# Reading a minibinder's interface with an MmcQ/YjbR protein

The starting design was a 64-residue minibinder that laid its first helix across an aromatic, loop-rich surface of its target, with a small contribution from its second helix. The target was a predicted DNA-binding protein of the MmcQ/YjbR family, from an unclassified Fibrobacter.

Target sequence: MGRIRKEVSAITDKFISECFETQIFKRKSANDLIGYAEQKYGDKPEYLWERFPQFAAIRKHENKKWYCLLGTVEKSKVGLKGDEIIEVANFKIVPKELPGLLKKPGYLPAYHMNKKSWATVILDGTVPLTEIKKLLDKSYTLV

Starting design: QPEDMDEDEKEFLLEMLFEELEESTSPAEREEIIREIRRIFSEDDIKDFLRKTGNKRFARYLGL

The two are predicted to dock like this:
């Protein structure tokens, strides 16, 4: 009986671990962006804070500076109506370009980043992936 | 490691912890968050953040 209980416990722990290995980010845009950064720069998302597991930073390997911060947030936290959880990315932006960018659909003032040099992009398909990749590339050059 | 955080990481983490502090519903929760802020950040880090962001409301939680 002890051997059977050990085997069941090990199977249960493995099953729980595999279930919790599901990706935090479910949107195609988020996962395609993550793949793009890995392919082009060799950088993977890093979950830097146990307290805030819903956020991952992509850092330039050479200097460890963030050029993309991915996260899930409630709409109300970013000034939108409702409590729906959305997926977002923060990118560093040339400050002069920021006012024009924030007029476009899918762009928001930066969530918990410097609002003069960062912007938040909603990863729901509103902003085309090709544009998001350009934002990532530009952010990479700015850090 | 806290000592290796760049300025963007410090700002994000402080913003998140202050958001938790603002949303806290009990004295015990509030005290734990304040301890976490003080454990991770020097007073100079916190003062620099408050100066740069202008977020004076959170200064009162920390007695600054």
């Amino acid at each position: 009986m002890g051997r059977i209980r050990k085997e069941v416990s090990a199977i249960t722990d493995k099953f729980i671990s595999e279930c919790f290995e599901t990706q935090i980010f479910k949107r195609k845009s988020a996962n395609d962006l993550i793949g793009y950064a890995e392919q082009k720069y060799g950088d993977k998302p890093e979950y830097l804070w146990e307290r805030f597991p819903q956020f991952a930073a992509i850092r330039k390997h050479e200097n460890k500076k963030w050029y993309c911060l991915l996260g899930t947030v409630e709409k109300s936290k970013v000034g939108l109506k409702g409590d729906e959880i959305i997926e977002v990315a923060n990118f560093k932006i040339v400050p002069k370009e920021l006012p024009g960018l924030l007029k476009k659909p899918g762009y928001l003032p930066a969530y918990h980043m410097n609002k003069k040099s960062w912007a938040t992009v909603i990863l729901d398909g509103t902003v085309p992936l090709t544009e998001i990749k350009k934002l990532l590339d530009k952010s990479y050059t700015l850090v | 490691q806290p000592e290796d955080m760049d300025e963007d990481e410090k700002e994000f983490l402080l913003e998140m912890l202050f958001e938790e502090l603002e949303e806290s519903t009990s004295p015990a929760e509030r005290e734990e968050i304040i301890r976490e802020i003080r454990r991770i950040f020097s007073e100079d880090d916190i003062k620099d953040f408050l100066r740069k962001t202008g977020n004076k409301r959170f200064a009162r939680y920390l007695g600054l």

The binder's Phe12, Leu13, Met16 and Leu17 formed a nonpolar stripe against a target patch that included Trp49, Phe52, Phe55 and His112. At one end, binder Asp8 and Glu9 lay against target tryptophans. At the other, binder glutamates paired with the target's Arg51 and Lys77.

All structures and binding outcomes described here were computed, and none was measured. Each round mutated the template, meaning the best design up to that point.

## The middle of the first helix

Round 1 introduced E19D/E20M, and computed binding went down. Binder Glu19 had formed a salt bridge with target Lys77 and hydrogen bonds with Tyr111 and His112, whereas the shorter Asp19 kept only the bond to His112. Binder Met20 still lay against target Arg51 and Phe52 but could not pair with the arginine's charge. Either loss could have mattered, and the starting design remained the template.

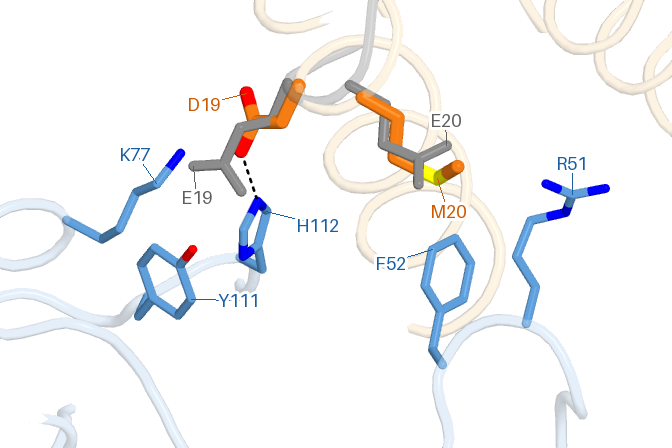
E19D/E20M, with old side chains in gray, new ones in orange, and target Arg51, Phe52, Lys77, Tyr111 and His112 in blue. In every panel, a dashed line is a polar contact in that particular model; a bond that most other predictions lack is treated as absent in the text.

With M16L in round 2, predicted affinity rose. Like the methionine, binder Leu16 touched target Phe52, Phe55 and His112, but it exchanged Tyr111 for Trp49, while binder Phe12 picked up Tyr111. Leucine is branched and less flexible than methionine, and it may have fitted this aromatic patch more snugly. M16L was carried forward.

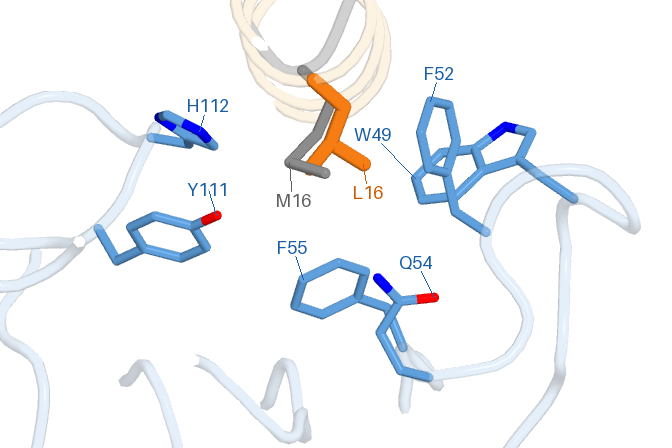
M16L among target Trp49, Phe52, Phe55, Tyr111 and His112.

Round 3 tried F12K, and predicted affinity fell. Binder Phe12 had nestled among target Trp49, Phe55, Trp66, Leu69, Tyr111 and His112. Lysine reached most of these and made a hydrogen bond to the Tyr111 backbone, but that probably did not repay the cost of replacing a ring with a charge in largely nonpolar surroundings.

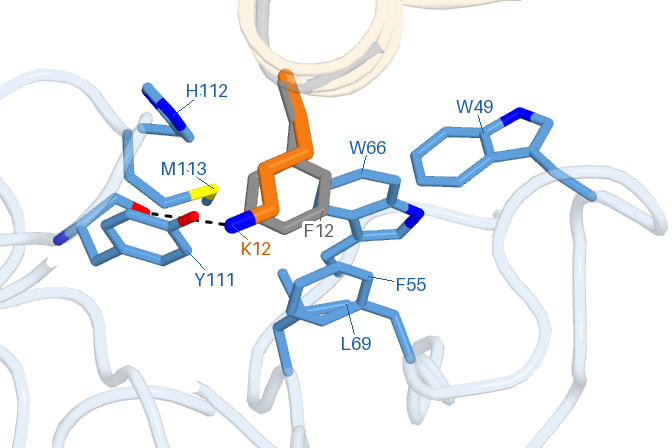
F12K with target Trp49, Phe55, Trp66, Leu69, Tyr111, His112 and Met113.

E15Q, in round 4, left computed binding about the same. Glutamate and glutamine both rested against target His112, which suggested that the charge at this binder position mattered little. The template kept Glu15.

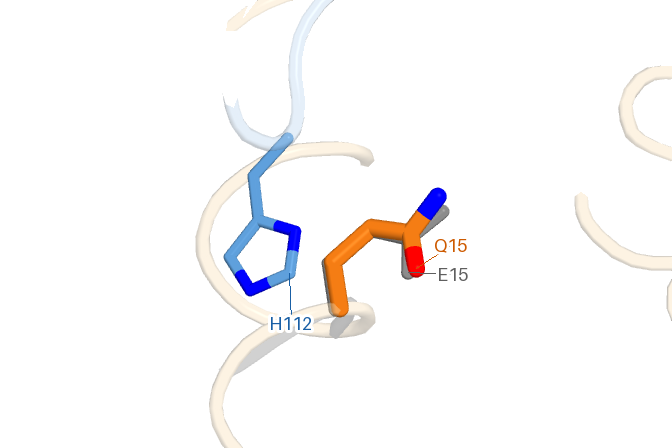
E15Q beside target His112.

## Along the target's aromatic surface

Round 5 combined E9F/E19V, and predicted affinity fell sharply. Binder Phe9 touched target Trp49 and Trp66, as the glutamate had. Binder Val19, however, only grazed target His112, giving up the salt bridge and hydrogen bonds of Glu19, and the whole binder shifted. The damage could not be assigned to either mutation alone.

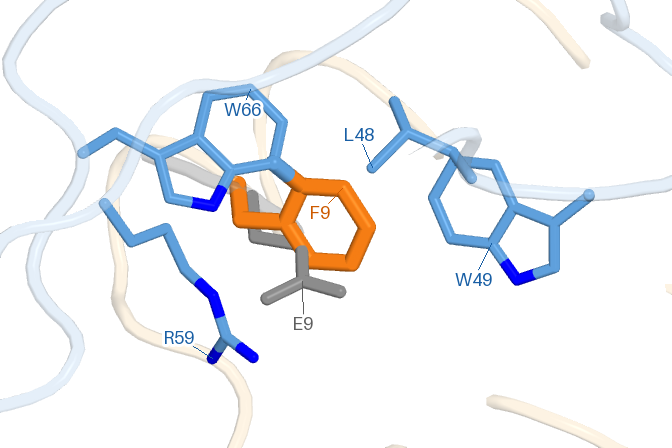
E9F near target Leu48, Trp49, Arg59 and Trp66.

After L16F in round 6, computed binding went down steeply. Binder Phe16 retained target Phe52, Phe55 and His112 but lost Trp49, and the salt bridge from binder Glu32 to target Arg51 disappeared. Although new contacts formed elsewhere, the rigid ring was probably too bulky for the space that leucine had filled.

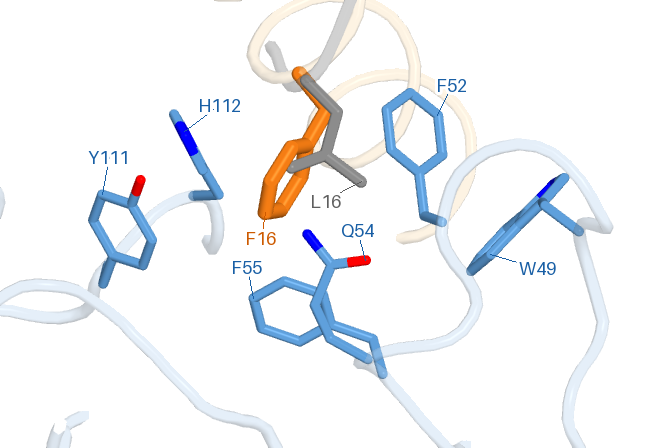
L16F among target Trp49, Phe52, Phe55, Tyr111 and His112.

Round 7 made E9V, which lowered predicted affinity. Valine kept the same target partners, Trp49 and Trp66, yet binder Phe12 lost Trp66 and binder Leu16 lost Trp49. Valine branches close to the backbone and suits helices poorly, so it may have disturbed the neighbouring packing. Losing the glutamate's polar tip may also have counted.

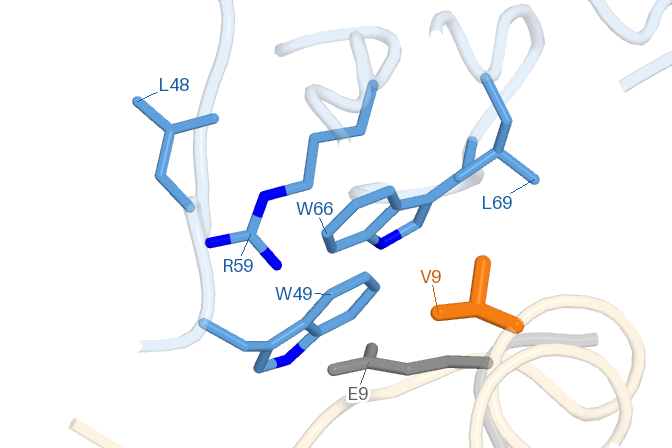
E9V near target Leu48, Trp49, Arg59, Trp66 and Leu69.

For F12Y, in round 8, computed binding held roughly steady. Binder Tyr12 preserved the phenylalanine's contacts and added target Met113. Together with the lysine result, this suggested that the site favored an aromatic ring and tolerated an extra hydroxyl. Phe12 stayed in the template.

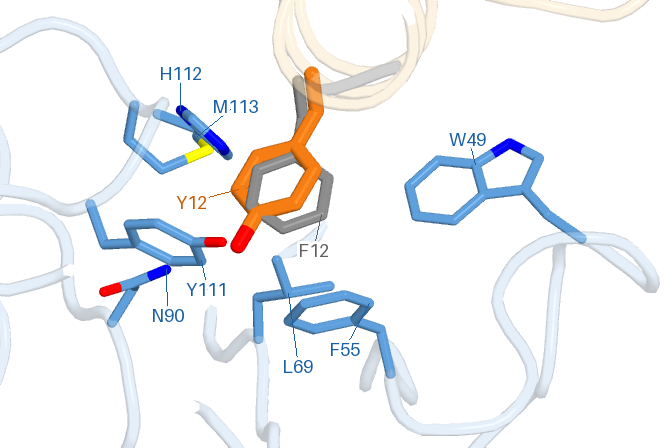
F12Y with target Trp49, Phe55, Leu69, Asn90, Tyr111, His112 and Met113.

## Around the target's Arg51 and Lys77

Round 9 tried L17Y, and computed binding went up. Binder Tyr17 met the same target residues as leucine, Arg51 and Phe52. An aromatic ring can lie against both an arginine's flat, charged group and another ring, which may explain the gain. Farther away, binder Asp6 also formed a salt bridge with target Lys65. L17Y joined M16L in the template.

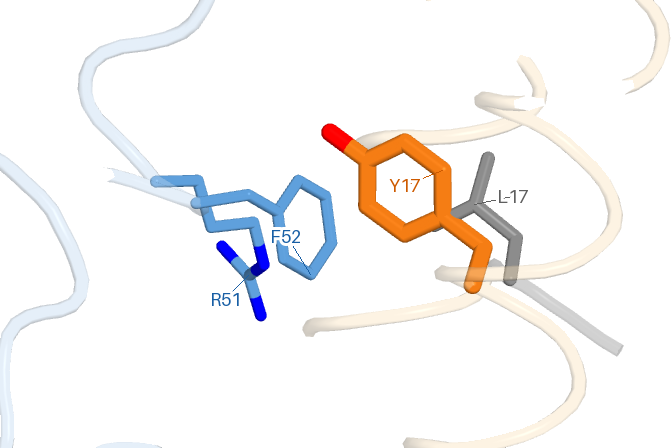
L17Y beside target Arg51 and Phe52.

E23A followed in round 10, with little change in predicted affinity. Binder Glu23 had paired with target Lys77, whereas alanine made no lasting contact. Salt bridges at an interface's edge compete with water, and this one appeared dispensable. The mutation was not kept.

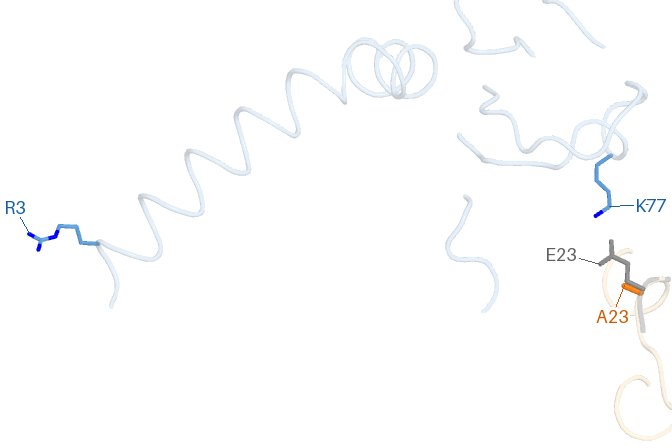
E23A with target Arg3 and Lys77.

Round 11 applied E19D alone, and computed binding stayed about level, leaving the template as it was. Binder Asp19 again lost target Lys77 and Tyr111 while keeping its hydrogen bond to His112. This pointed to E20M as the likelier cause of the decline in round 1, although the template had changed in between.

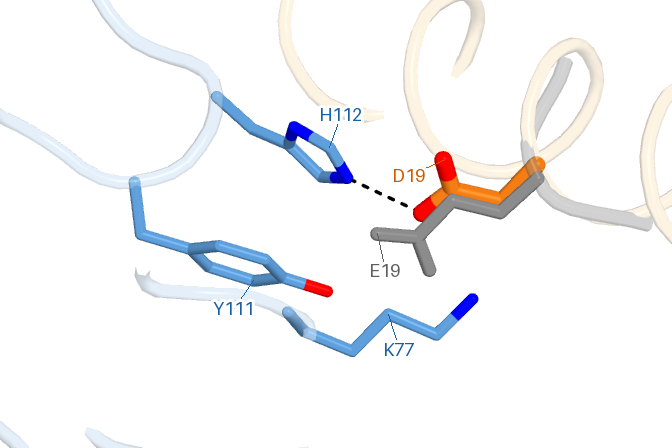
E19D with target Lys77, Tyr111 and His112.

## From the target's tryptophans along the binding helix

In round 12, L13K brought predicted affinity down. Binder Leu13 had covered target Trp49 and Phe52, but lysine left both and merely brushed Trp66. Binder Phe12 also lost Trp49. The charged side chain apparently could not replace a nonpolar cover for these rings.

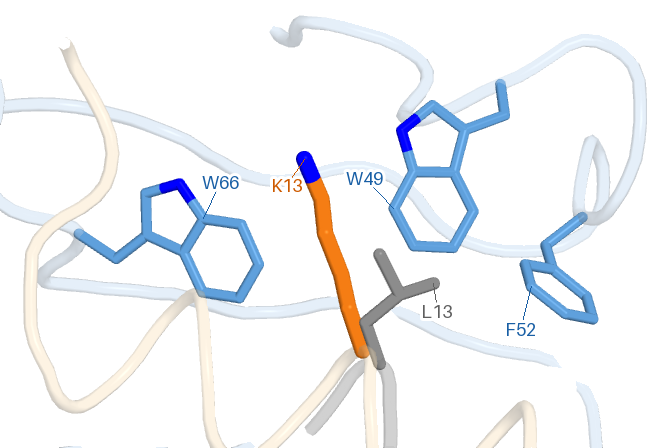
L13K near target Trp49, Phe52 and Trp66.

Round 13 paired E9I/L13M, and computed binding went down. Binder Ile9 added target Leu48 and Leu69 to the existing Trp66 contact, and binder Met13 kept the leucine's partners. Binder Phe12, however, parted from target Trp49 and Trp66. Packing at the edge may have come at the centre's expense, though the mutations' separate effects remained unknown.

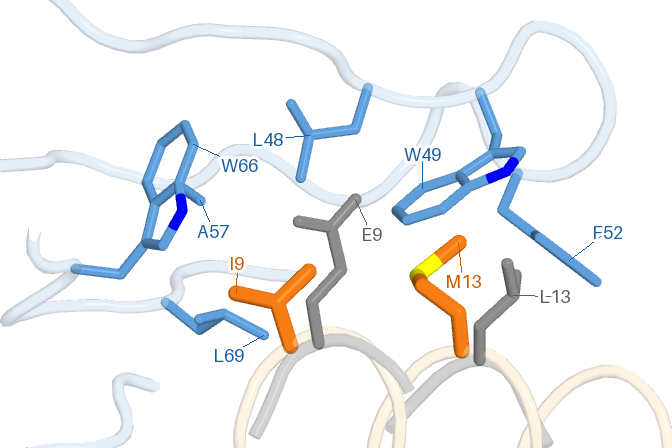
E9I/L13M with target Leu48, Trp49, Phe52, Trp66 and Leu69.

With D8T/E23D in round 14, predicted affinity rose. Binder Asp8 had lain against target Met113 and Trp118, whereas Thr8 touched Trp66, and binder Phe12 gained Met113. Binder Asp23 maintained the salt bridge to target Lys77, while binder Glu19 lost its own. Repacking near Trp66 was a plausible reason for the gain, but neither mutation was tested alone. Both entered the template.

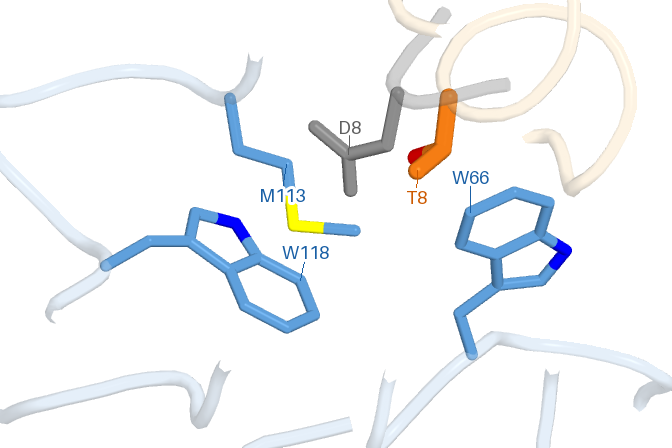
D8T near target Trp66, Met113 and Trp118.

Round 15 introduced L16I/E19L, and predicted affinity fell a long way. The binder could no longer be placed reliably on the target, so there were no new contacts to explain the result. Altered branching at binder position 16, the loss of hydrogen bonding at position 19, or both could have been responsible.

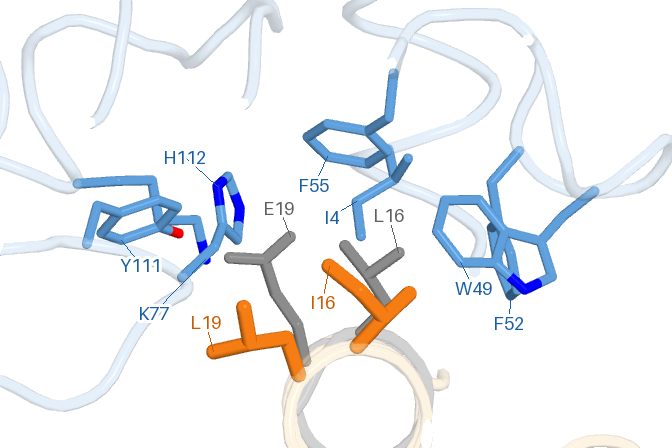
L16I/E19L with target Trp49, Phe52, Phe55, Lys77, Tyr111 and His112.

E9L, in round 16, sent computed binding sharply down. In this template, binder Glu9 had touched target Trp49 and Trp66 and made a hydrogen bond to Trp49. Leucine kept only Trp66, which binder Phe12 lost. Because leucine suits helices well, backbone preference alone could not explain the results at position 9. Loss of the polar carboxylate was the likelier common cause.

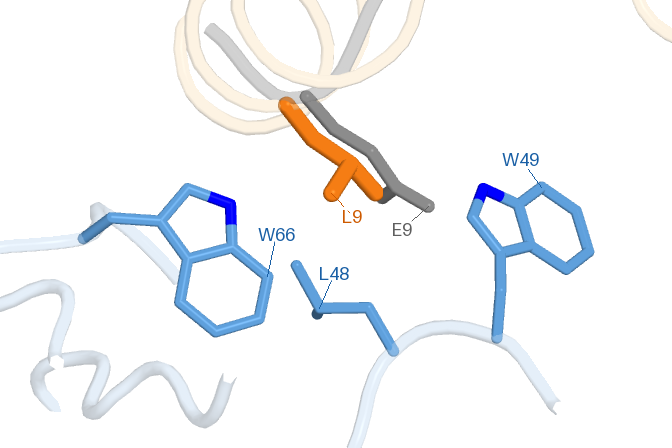
E9L beside target Leu48, Trp49 and Trp66.

## The whole interface

The best design carried D8T/M16L/L17Y/E23D. Its predicted affinity was far above that of the starting design, and its interface was modelled with confidence.

Final design: QPEDMDETEKEFLLELYFEELEDSTSPAEREEIIREIRRIFSEDDIKDFLRKTGNKRFARYLGL

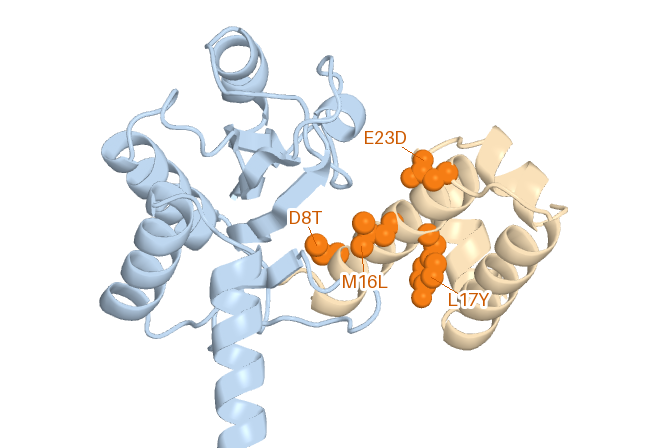
The final complex, with the target in pale blue, the binder in pale orange, and the side chains changed by D8T/M16L/L17Y/E23D as orange spheres.

Against this target, the predictions favored a helix with a closely fitted nonpolar centre. On the binder, that meant an aromatic ring at position 12, leucines at 13 and 16 over target Trp49 and Phe52, and tyrosine at 17 against target Arg51 and Phe52.

Around that centre, they favored polar binder residues: glutamate at 9 beside target Trp49, an acidic residue at 19 able to hydrogen-bond with target His112, and probably glutamate at 20 for target Arg51. Binder Thr8 and Asp23 were favored as a pair, while the charge at 15 or 23 could be removed with little predicted effect.

The changes to avoid, by these predictions, were lysine at binder position 12 or 13, phenylalanine at 16, and nonpolar replacements for Glu9. Nonpolar residues at 19 also looked risky, although they appeared only alongside other mutations.